The binder covers one face of a helix and the loop beside it, a surface running from charged side chains to a hydrophobic patch. The target is a RelE/ParE family toxin from a Prevotellaceae type II toxin-antitoxin system, and the binder is a nanobody. All structures and shifts in binding described here are predictions, not measurements.

Target sequence: MVKIRVLPPTQEDIRYCIEYARDEFGRKCVLRWKKELEAIYARLIMFPLSYSPEPILKDFHRDYRSALLMDNFKLIYRYDKERDEIVIVDIWYTKRSQQALLRQFKRKL

Starting nanobody: QVQLVESGGGMVQPGGSLRLSCAASGFIFKDFVMSWVRRAPGKGPEWVSTIARTGSVANYADSVKGRFTISRDNAKNTLYLQMNSLKPEDTALYYCAAVNVPLKKLHWGQGTQVTVSS

A model of the two together, with the target as the first chain:
């Protein structure tokens, strides 16, 4: 079965997003965050390549893909075929500039 | 012993409706995220829809959005797919799948055939 690995800095970023959601929008928003993440992970386990390639990362060496999350976020991942593993690399607030997102992404590499 | 048994498939004309069921046994159904997956003739498997453990969040492939509705009844250990406005391209073998992410478990059903033709 495909494994999911979330990079440690990205674990921290996801935790921050959920804490912000709790503080600003309450428990229902936190529950929706968790359910959407779980649904994305369940789909990835079945079909690692079923989400689309991420256009702003097309020039990187690896095949980075993204899943929409909570309307305004993207979960950025790659599939490591040799290890049969999904690597969750980054989480993006999509209203940030492309330059800021790329800078954040490069720090996760 | 784990079982997922799909039913409700059949032949229908374009524009028709069908309701698929998937009866689950041998595992704690409410702890699993459930999905429908289809395989059209000559094609690989295609994700159709996923529903959260509680049933409160569901997602759909663009090709079925607005026409198909996934639902679940955790008291009856049953997953459903309501298919409306069916098109010939919906012809496929439809499978249910169950995933528990923390326990790293994946179960598949045997499939039920849906055929949409004049």
């Amino acid at each position: 079965m495909v494994k999911i690995r979330v990079l440690p800095p990205t674990q921290e970023d996801i935790r921050y997003c959920i804490e912000y959601a709790r503080d600003e929008f309450g428990r229902k928003c936190v529950l929706r965050w968790k359910k959407e993440l779980e649904a994305i992970y369940a789909r990835l386990i079945m079909f690692p390549l079923s989400y689309s390639p991420e256009p702003i990362l097309k020039d990187f060496h690896r095949d980075y893909r993204s899943a929409l999350l909570m309307d305004n976020f993207k979960l950025i991942y790659r599939y490591d075929k040799e290890r049969d593993e999904i690597v969750i690399v980054d989480i993006w607030y999509t209203k940030r500039s492309q330059q800021a997102l790329l800078r954040q992404f490069k720090r996760k590499l | 012993q784990v079982q997922l048994v799909e039913s409700g498939g059949g032949m229908v004309q374009p524009g028709g409706s069908l309701r698929l069921s998937c009866a689950a046994s041998g595992f704690i159904f409410k702890d699993f995220v459930m999905s429908w997956v289809r395989r059209a003739p000559g094609k690989g498997p295609e994700w159709v829809s996923t529903i959260a453990r509680t049933g409160s969040v569901a997602n759909y492939a663009d090709s079925v959005k607005g026409r198909f509705t996934i639902s679940r009844d955790n008291a009856k250990n049953t997953l459903y797919l309501q298919m409306n406005s069916l098109k010939p391209e919906d012809t496929a073998l439809y499978y249910c799948a169950a995933v528990n992410v923390p326990l790293k478990k994946l179960h598949w059903g045997q499939g039920t055939q849906v055929t949409v033709s004049s």

Numbering is sequential along each chain, not by an antibody scheme. Of the nanobody's binding loops, CDR1 meets target E38, A42 and M46, CDR2 meets K35, E38 and A39, and CDR3 meets M1, Y41, A42, I45 and M46. Its framework covers target R43, M46 and F47.

## Mutant 1: V57E

Problem: Binder V57 in CDR2 rests against target K35. Does V57E raise predicted binding?

Solution: It doesn't; predicted binding is flat, and the working design stands. The glutamate still lies against K35 but forms no salt bridge.

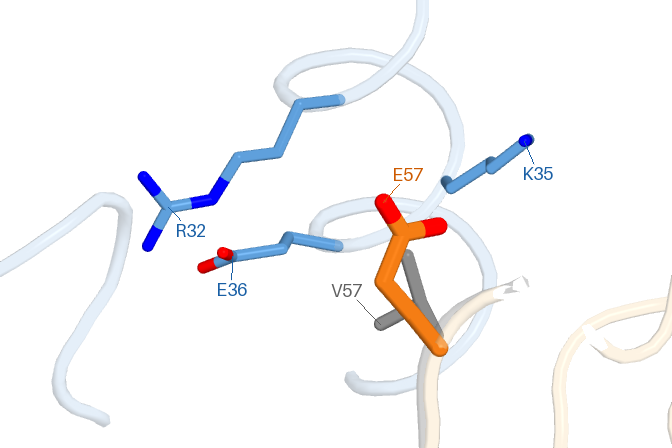
V57E beside target R32, K35 and E36, with the old side chain gray, the new one orange and target residues blue. In every panel, a dashed line is a polar contact in that particular model; the text goes by what most predictions agree on, which may be fewer bonds.

## Mutant 2: S56V and V101T

Problem: Binder S56 in CDR2 hydrogen-bonds to target K35, and V101 in CDR3 touches target Y41, A42 and I45. How do S56V and V101T alter the interaction?

Solution: The modelled interaction is diminished, so both are dropped. The hydrogen bond disappears, T101 holds only I45, and binder W108 leaves target F47, although binder V57 reaches target E36. Either change could be responsible.

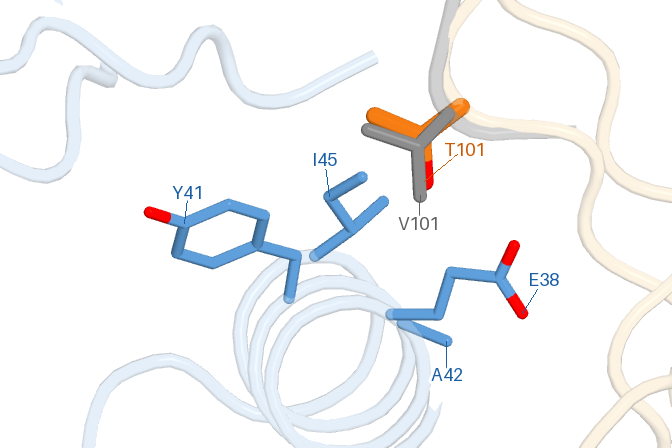
V101T with target E38, Y41, A42 and I45.

## Mutant 3: V99L

Problem: Binder V99 in CDR3 sits against target A42 and M46. Does V99L sacrifice binding strength?

Solution: Yes, predicted strength falls, and valine stays. Leucine trades M46 for target I45, while binder V101 loses target Y41. The longer side chain probably disturbs a close fit.

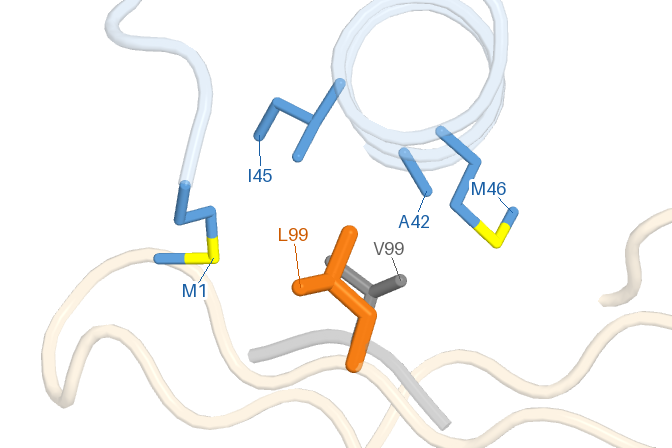
V99L among target M1, A42, I45 and M46.

## Mutant 4: V33R and K104I

Problem: Binder V33 in CDR1 touches target E38 and A42, and K104 in CDR3 touches target M1. With V33R and K104I, is affinity gained or lost?

Solution: Predicted affinity drops sharply, and neither is kept. No reliable bound arrangement emerges. Arginine may be too large to fit against the helix, but this pair cannot separate the causes.

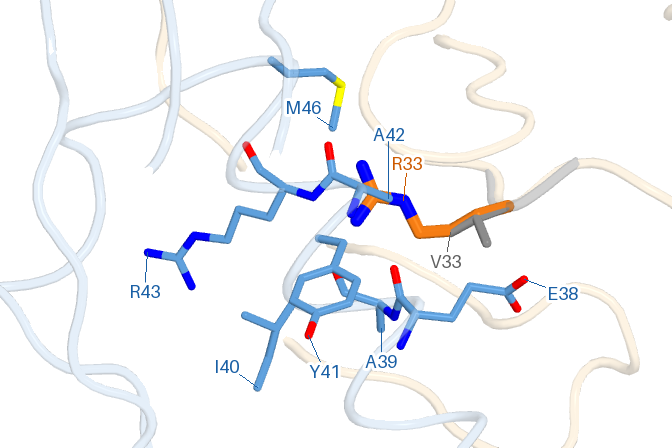
V33R laid onto the earlier design's pose, near target E38, A39, A42 and M46.

## Mutant 5: V99A and L106W

Problem: In CDR3, binder V99 meets target A42, and both V99 and L106 meet target M46. Do V99A and L106W raise binding?

Solution: They don't; they lower predicted binding greatly and are discarded. The binder's placement becomes uncertain. Shrinking one side chain while enlarging the other may spoil the fit around M46.

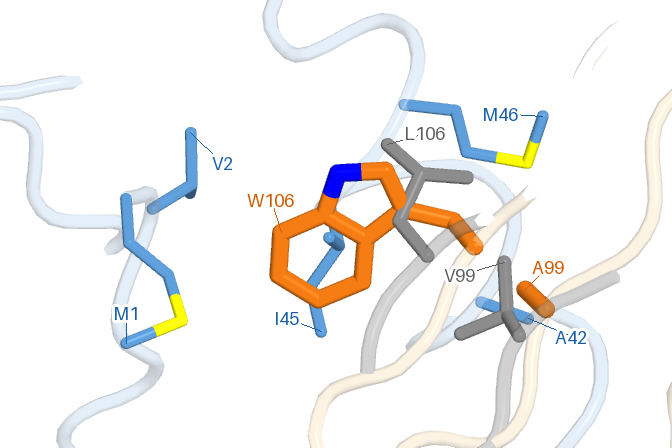
L106W and V99A with target M1, A42, I45 and M46.

## Mutant 6: V33K and V99T

Problem: Binder V33 and V99 share target A42 and touch target E38 and M46, respectively. What do V33K and V99T do to the interaction?

Solution: The computed interaction is greatly diminished, so both valines remain. No dependable complex is found, possibly because charged and polar groups are costly to bury here.

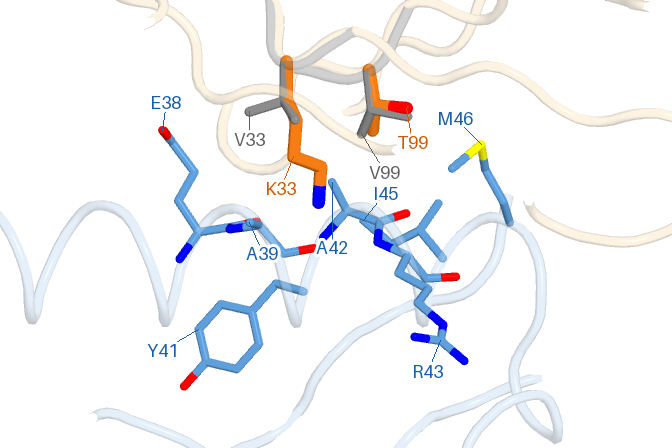
V33K and V99T laid onto the earlier design's pose, near target E38, A42, I45 and M46.

## Mutant 7: T54S and S56G

Problem: Binder T54 and S56 in CDR2 both hydrogen-bond to target K35, and T54 also leans on it. Do T54S and S56G sacrifice strength?

Solution: No, predicted strength is preserved, though neither is adopted. S54 keeps its hydrogen bond, G56 only grazes K35, and binder V57 gains target E36. The bond from position 56 appears dispensable.

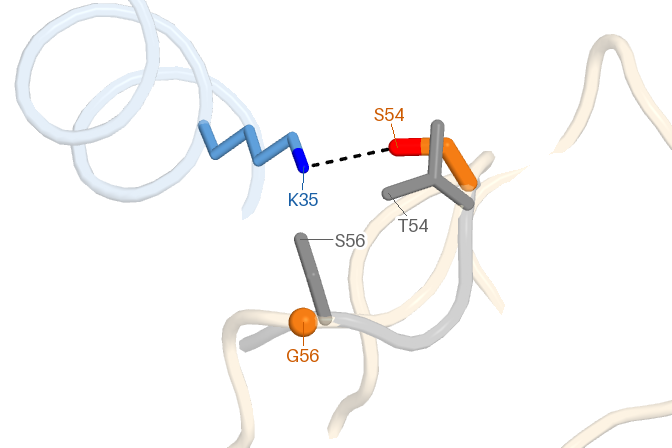
T54S and S56G beside target K35.

## Mutant 8: T54W and V101Y

Problem: Binder T54 hydrogen-bonds to target K35, while V101 covers target Y41, A42 and I45. Does a mutant with T54W and V101Y gain or lose affinity?

Solution: It loses predicted affinity and is set aside. W54 touches K35 without a hydrogen bond. Y101 keeps I45 and reaches target I4, bonding to its backbone, but leaves Y41 and A42. Binder R53 also fits less closely against target E38. These losses seem to outweigh the new bond.

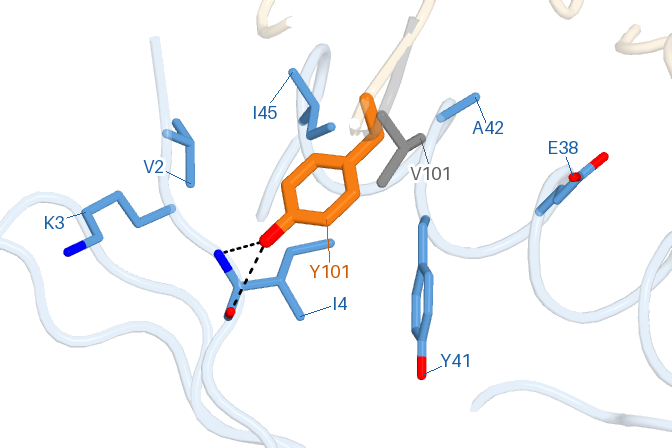
V101Y with target I4, E38, Y41, A42 and I45.

## Mutant 9: A58T and L103R

Problem: Binder A58 in CDR2 and L103 in CDR3 have no lasting contact with the target. Do A58T and L103R raise binding?

Solution: They do in the prediction, and both enter the working design. Neither new residue holds the target steadily. Binder V57 gains target E36, but that also happens in mutants that do not improve, so the contacts leave this gain unexplained.

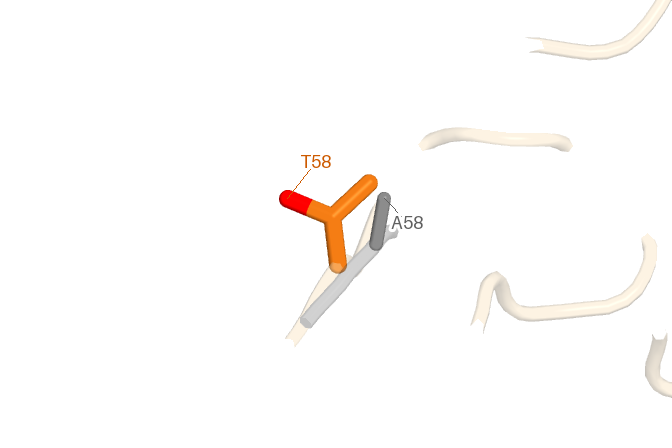
A58T, with no target residue near enough to draw.

## Mutant 10: T50Y and K104N

Problem: Binder T50 in CDR2 touches target A39, and K104 lies against target M1. How do T50Y and K104N alter the interaction?

Solution: The predicted interaction is much weaker, and both are rejected. Y50 keeps A39 and adds target R43, while N104 retains M1. The contacts do not explain the loss, though crowding by tyrosine is conceivable.

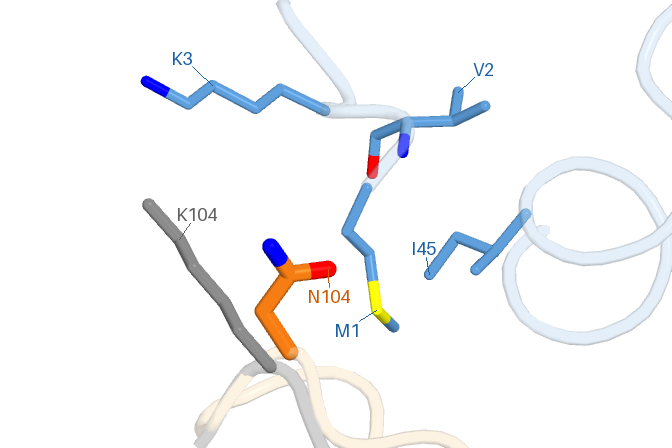
K104N near target M1, V2, K3 and I45.

## Mutant 11: R53Q and V101P

Problem: Binder R53 in CDR2 forms a salt bridge with target E38, and V101 meets target Y41, A42 and I45. Do R53Q and V101P cost binding strength?

Solution: Yes, modelled strength is sacrificed, so neither stays. Q53 offers E38 only a hydrogen bond. P101 keeps valine's partners, while binder V99 gains target I45 and binder P102 settles against E38. The lost charge pair is a plausible cause, although proline may also strain CDR3.

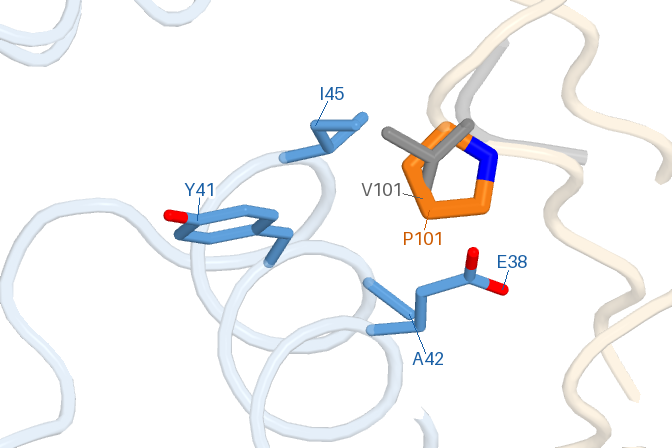
V101P with target E38, Y41, A42 and I45.

## Mutant 12: F32Y and P102K

Problem: Binder F32 in CDR1 has no stable target contact, and P102 in CDR3 just brushes target E38. With F32Y and P102K, is affinity gained or lost?

Solution: Predicted affinity is gained, and both join the working design. Neither new side chain touches the target consistently, so contacts give no explanation. An effect on loop shape or long-range charge is possible.

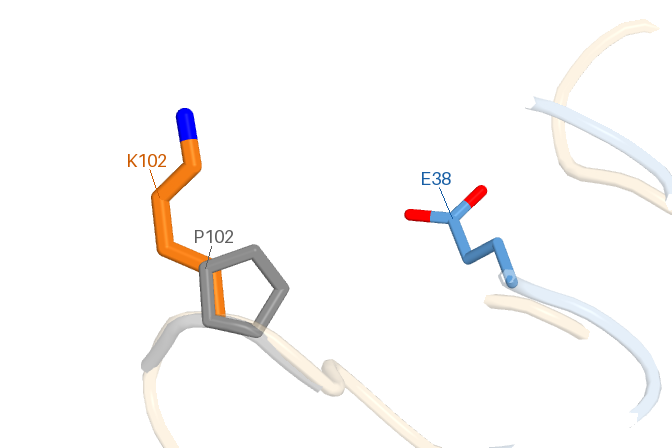
P102K near target E38.

## Mutant 13: V99L and L106F

Problem: Binder V99 touches target A42 and shares target M46 with binder L106. Do V99L and L106F raise binding?

Solution: They don't; predicted binding falls steeply, and both are dropped. The binder cannot be placed with confidence. V99L is already unfavorable alone, and a second enlargement probably adds crowding around M46.

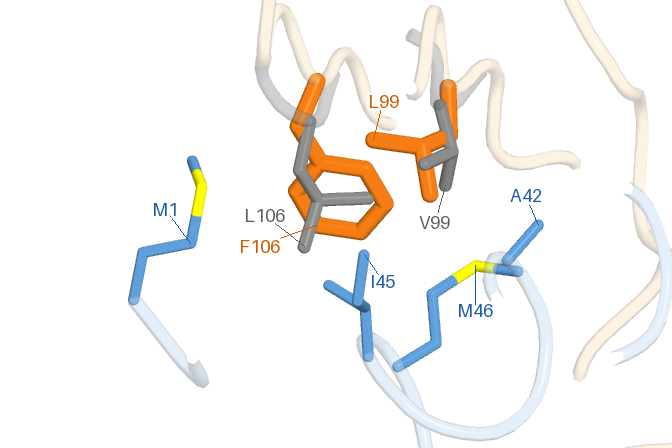
V99L and L106F with target M1, A42, I45 and M46.

## Mutant 14: V33P

Problem: Binder V33 rests on target E38 and A42. How does V33P alter the interaction?

Solution: The computed interaction is severely diminished, and valine stays. This change alone leaves no trustworthy bound structure. Proline restricts the backbone and lacks an amide hydrogen, so the site may need both valine's shape and its backbone geometry.

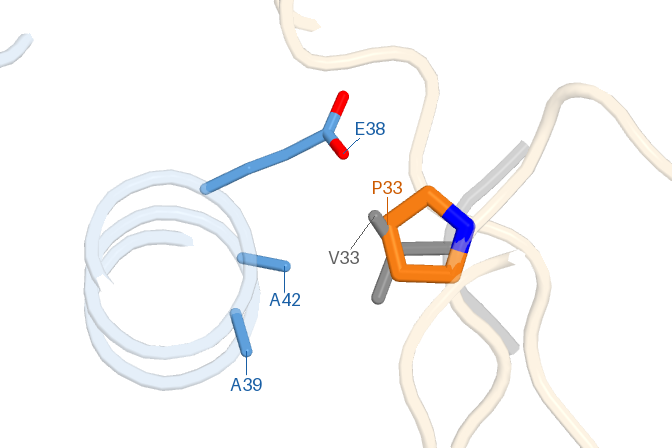
V33P beside target E38, A39 and A42.

## Mutant 15: T54D

Problem: Binder T54 touches target K35 and hydrogen-bonds to it. Does T54D sacrifice binding strength?

Solution: No, predicted strength improves, and the working design takes D54. Aspartate stays against K35 and forms a salt bridge, which likely suits the positive lysine better than a neutral hydroxyl does.

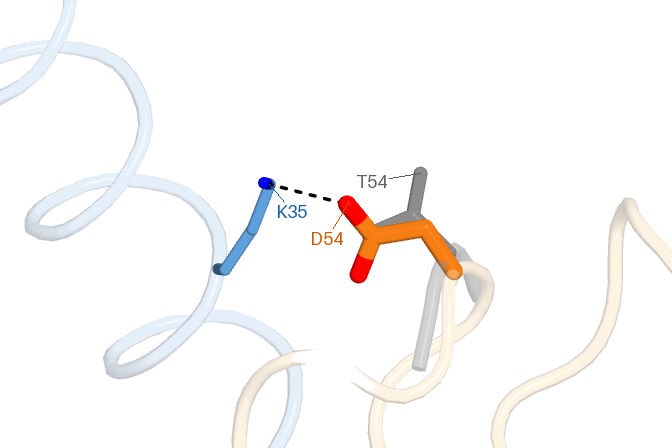
T54D beside target K35.

## Mutant 16: K104I

Problem: Binder K104 lies against target M1. Does K104I gain or lose affinity?

Solution: Neither; predicted affinity is conserved, and lysine is retained. I104 keeps M1 and adds target I45, binder V99 also reaches I45, and binder L106 reaches M1, all without clear benefit. This tolerance points to V33R as the likelier cause in mutant 4.

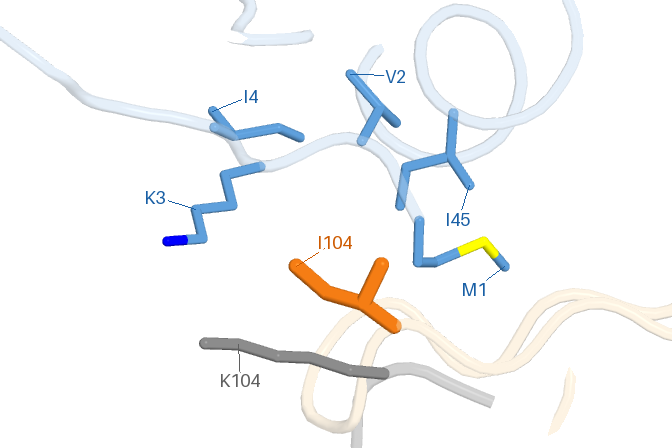
K104I near target M1, V2, K3, I4 and I45.

## Mutant 17: S56E

Problem: Binder S56 hydrogen-bonds to target K35. Does S56E raise binding?

Solution: It doesn't; computed binding is flat, and serine remains. E56 loses the bond and only skims target R32 and K35. An acid merely near these positive residues apparently adds little.

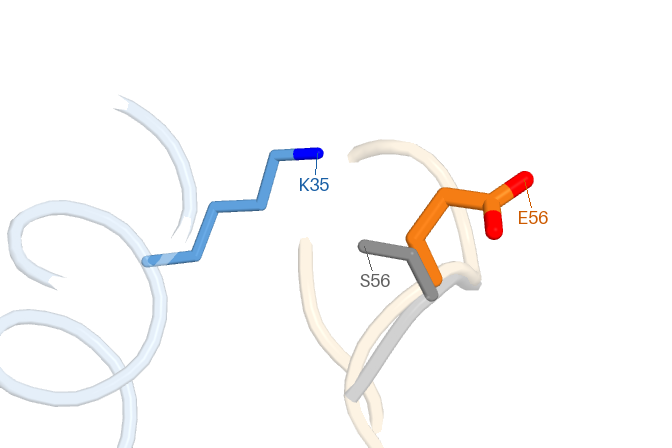
S56E near target R32 and K35.

## What the target wants

The best design carries F32Y, T54D, A58T, P102K and L103R. It is predicted to bind far better than the start, with a confidently modelled interface.

Final sequence: QVQLVESGGGMVQPGGSLRLSCAASGFIFKDYVMSWVRRAPGKGPEWVSTIARDGSVTNYADSVKGRFTISRDNAKNTLYLQMNSLKPEDTALYYCAAVNVKRKKLHWGQGTQVTVSS

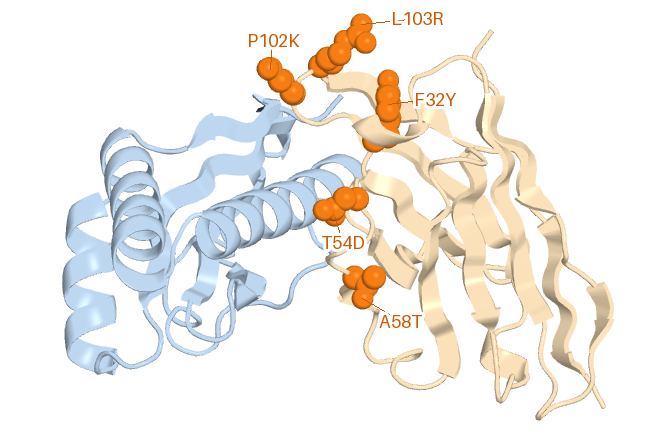
The final complex, with the target pale blue, the binder pale orange and side chains that differ from the start as orange spheres.

The predictions favor compact hydrophobic side chains at the center: binder V33, V99 and V101 around target A42, and binder L106 against target M46. Binder S35, V37, P45, W47 and W108 complete the cover over target M46 and F47, though none is varied here.

At the charged end, they favor direct salt bridges, from binder R53 to target E38 and from binder D54 to target K35. Acids at binder 56 or 57 form no such pair and bring no clear gain, while binder 104 accepts lysine or isoleucine. The binder pairs T58 with R103 and Y32 with K102 are favored without steady target contacts.

The predictions argue against proline at binder 33 and leucine at 99. From paired changes, and so less certainly, they also discourage long positive residues at binder 33, alanine or threonine at 99, aromatic rings at 50 or 106, and replacing R53 or V101.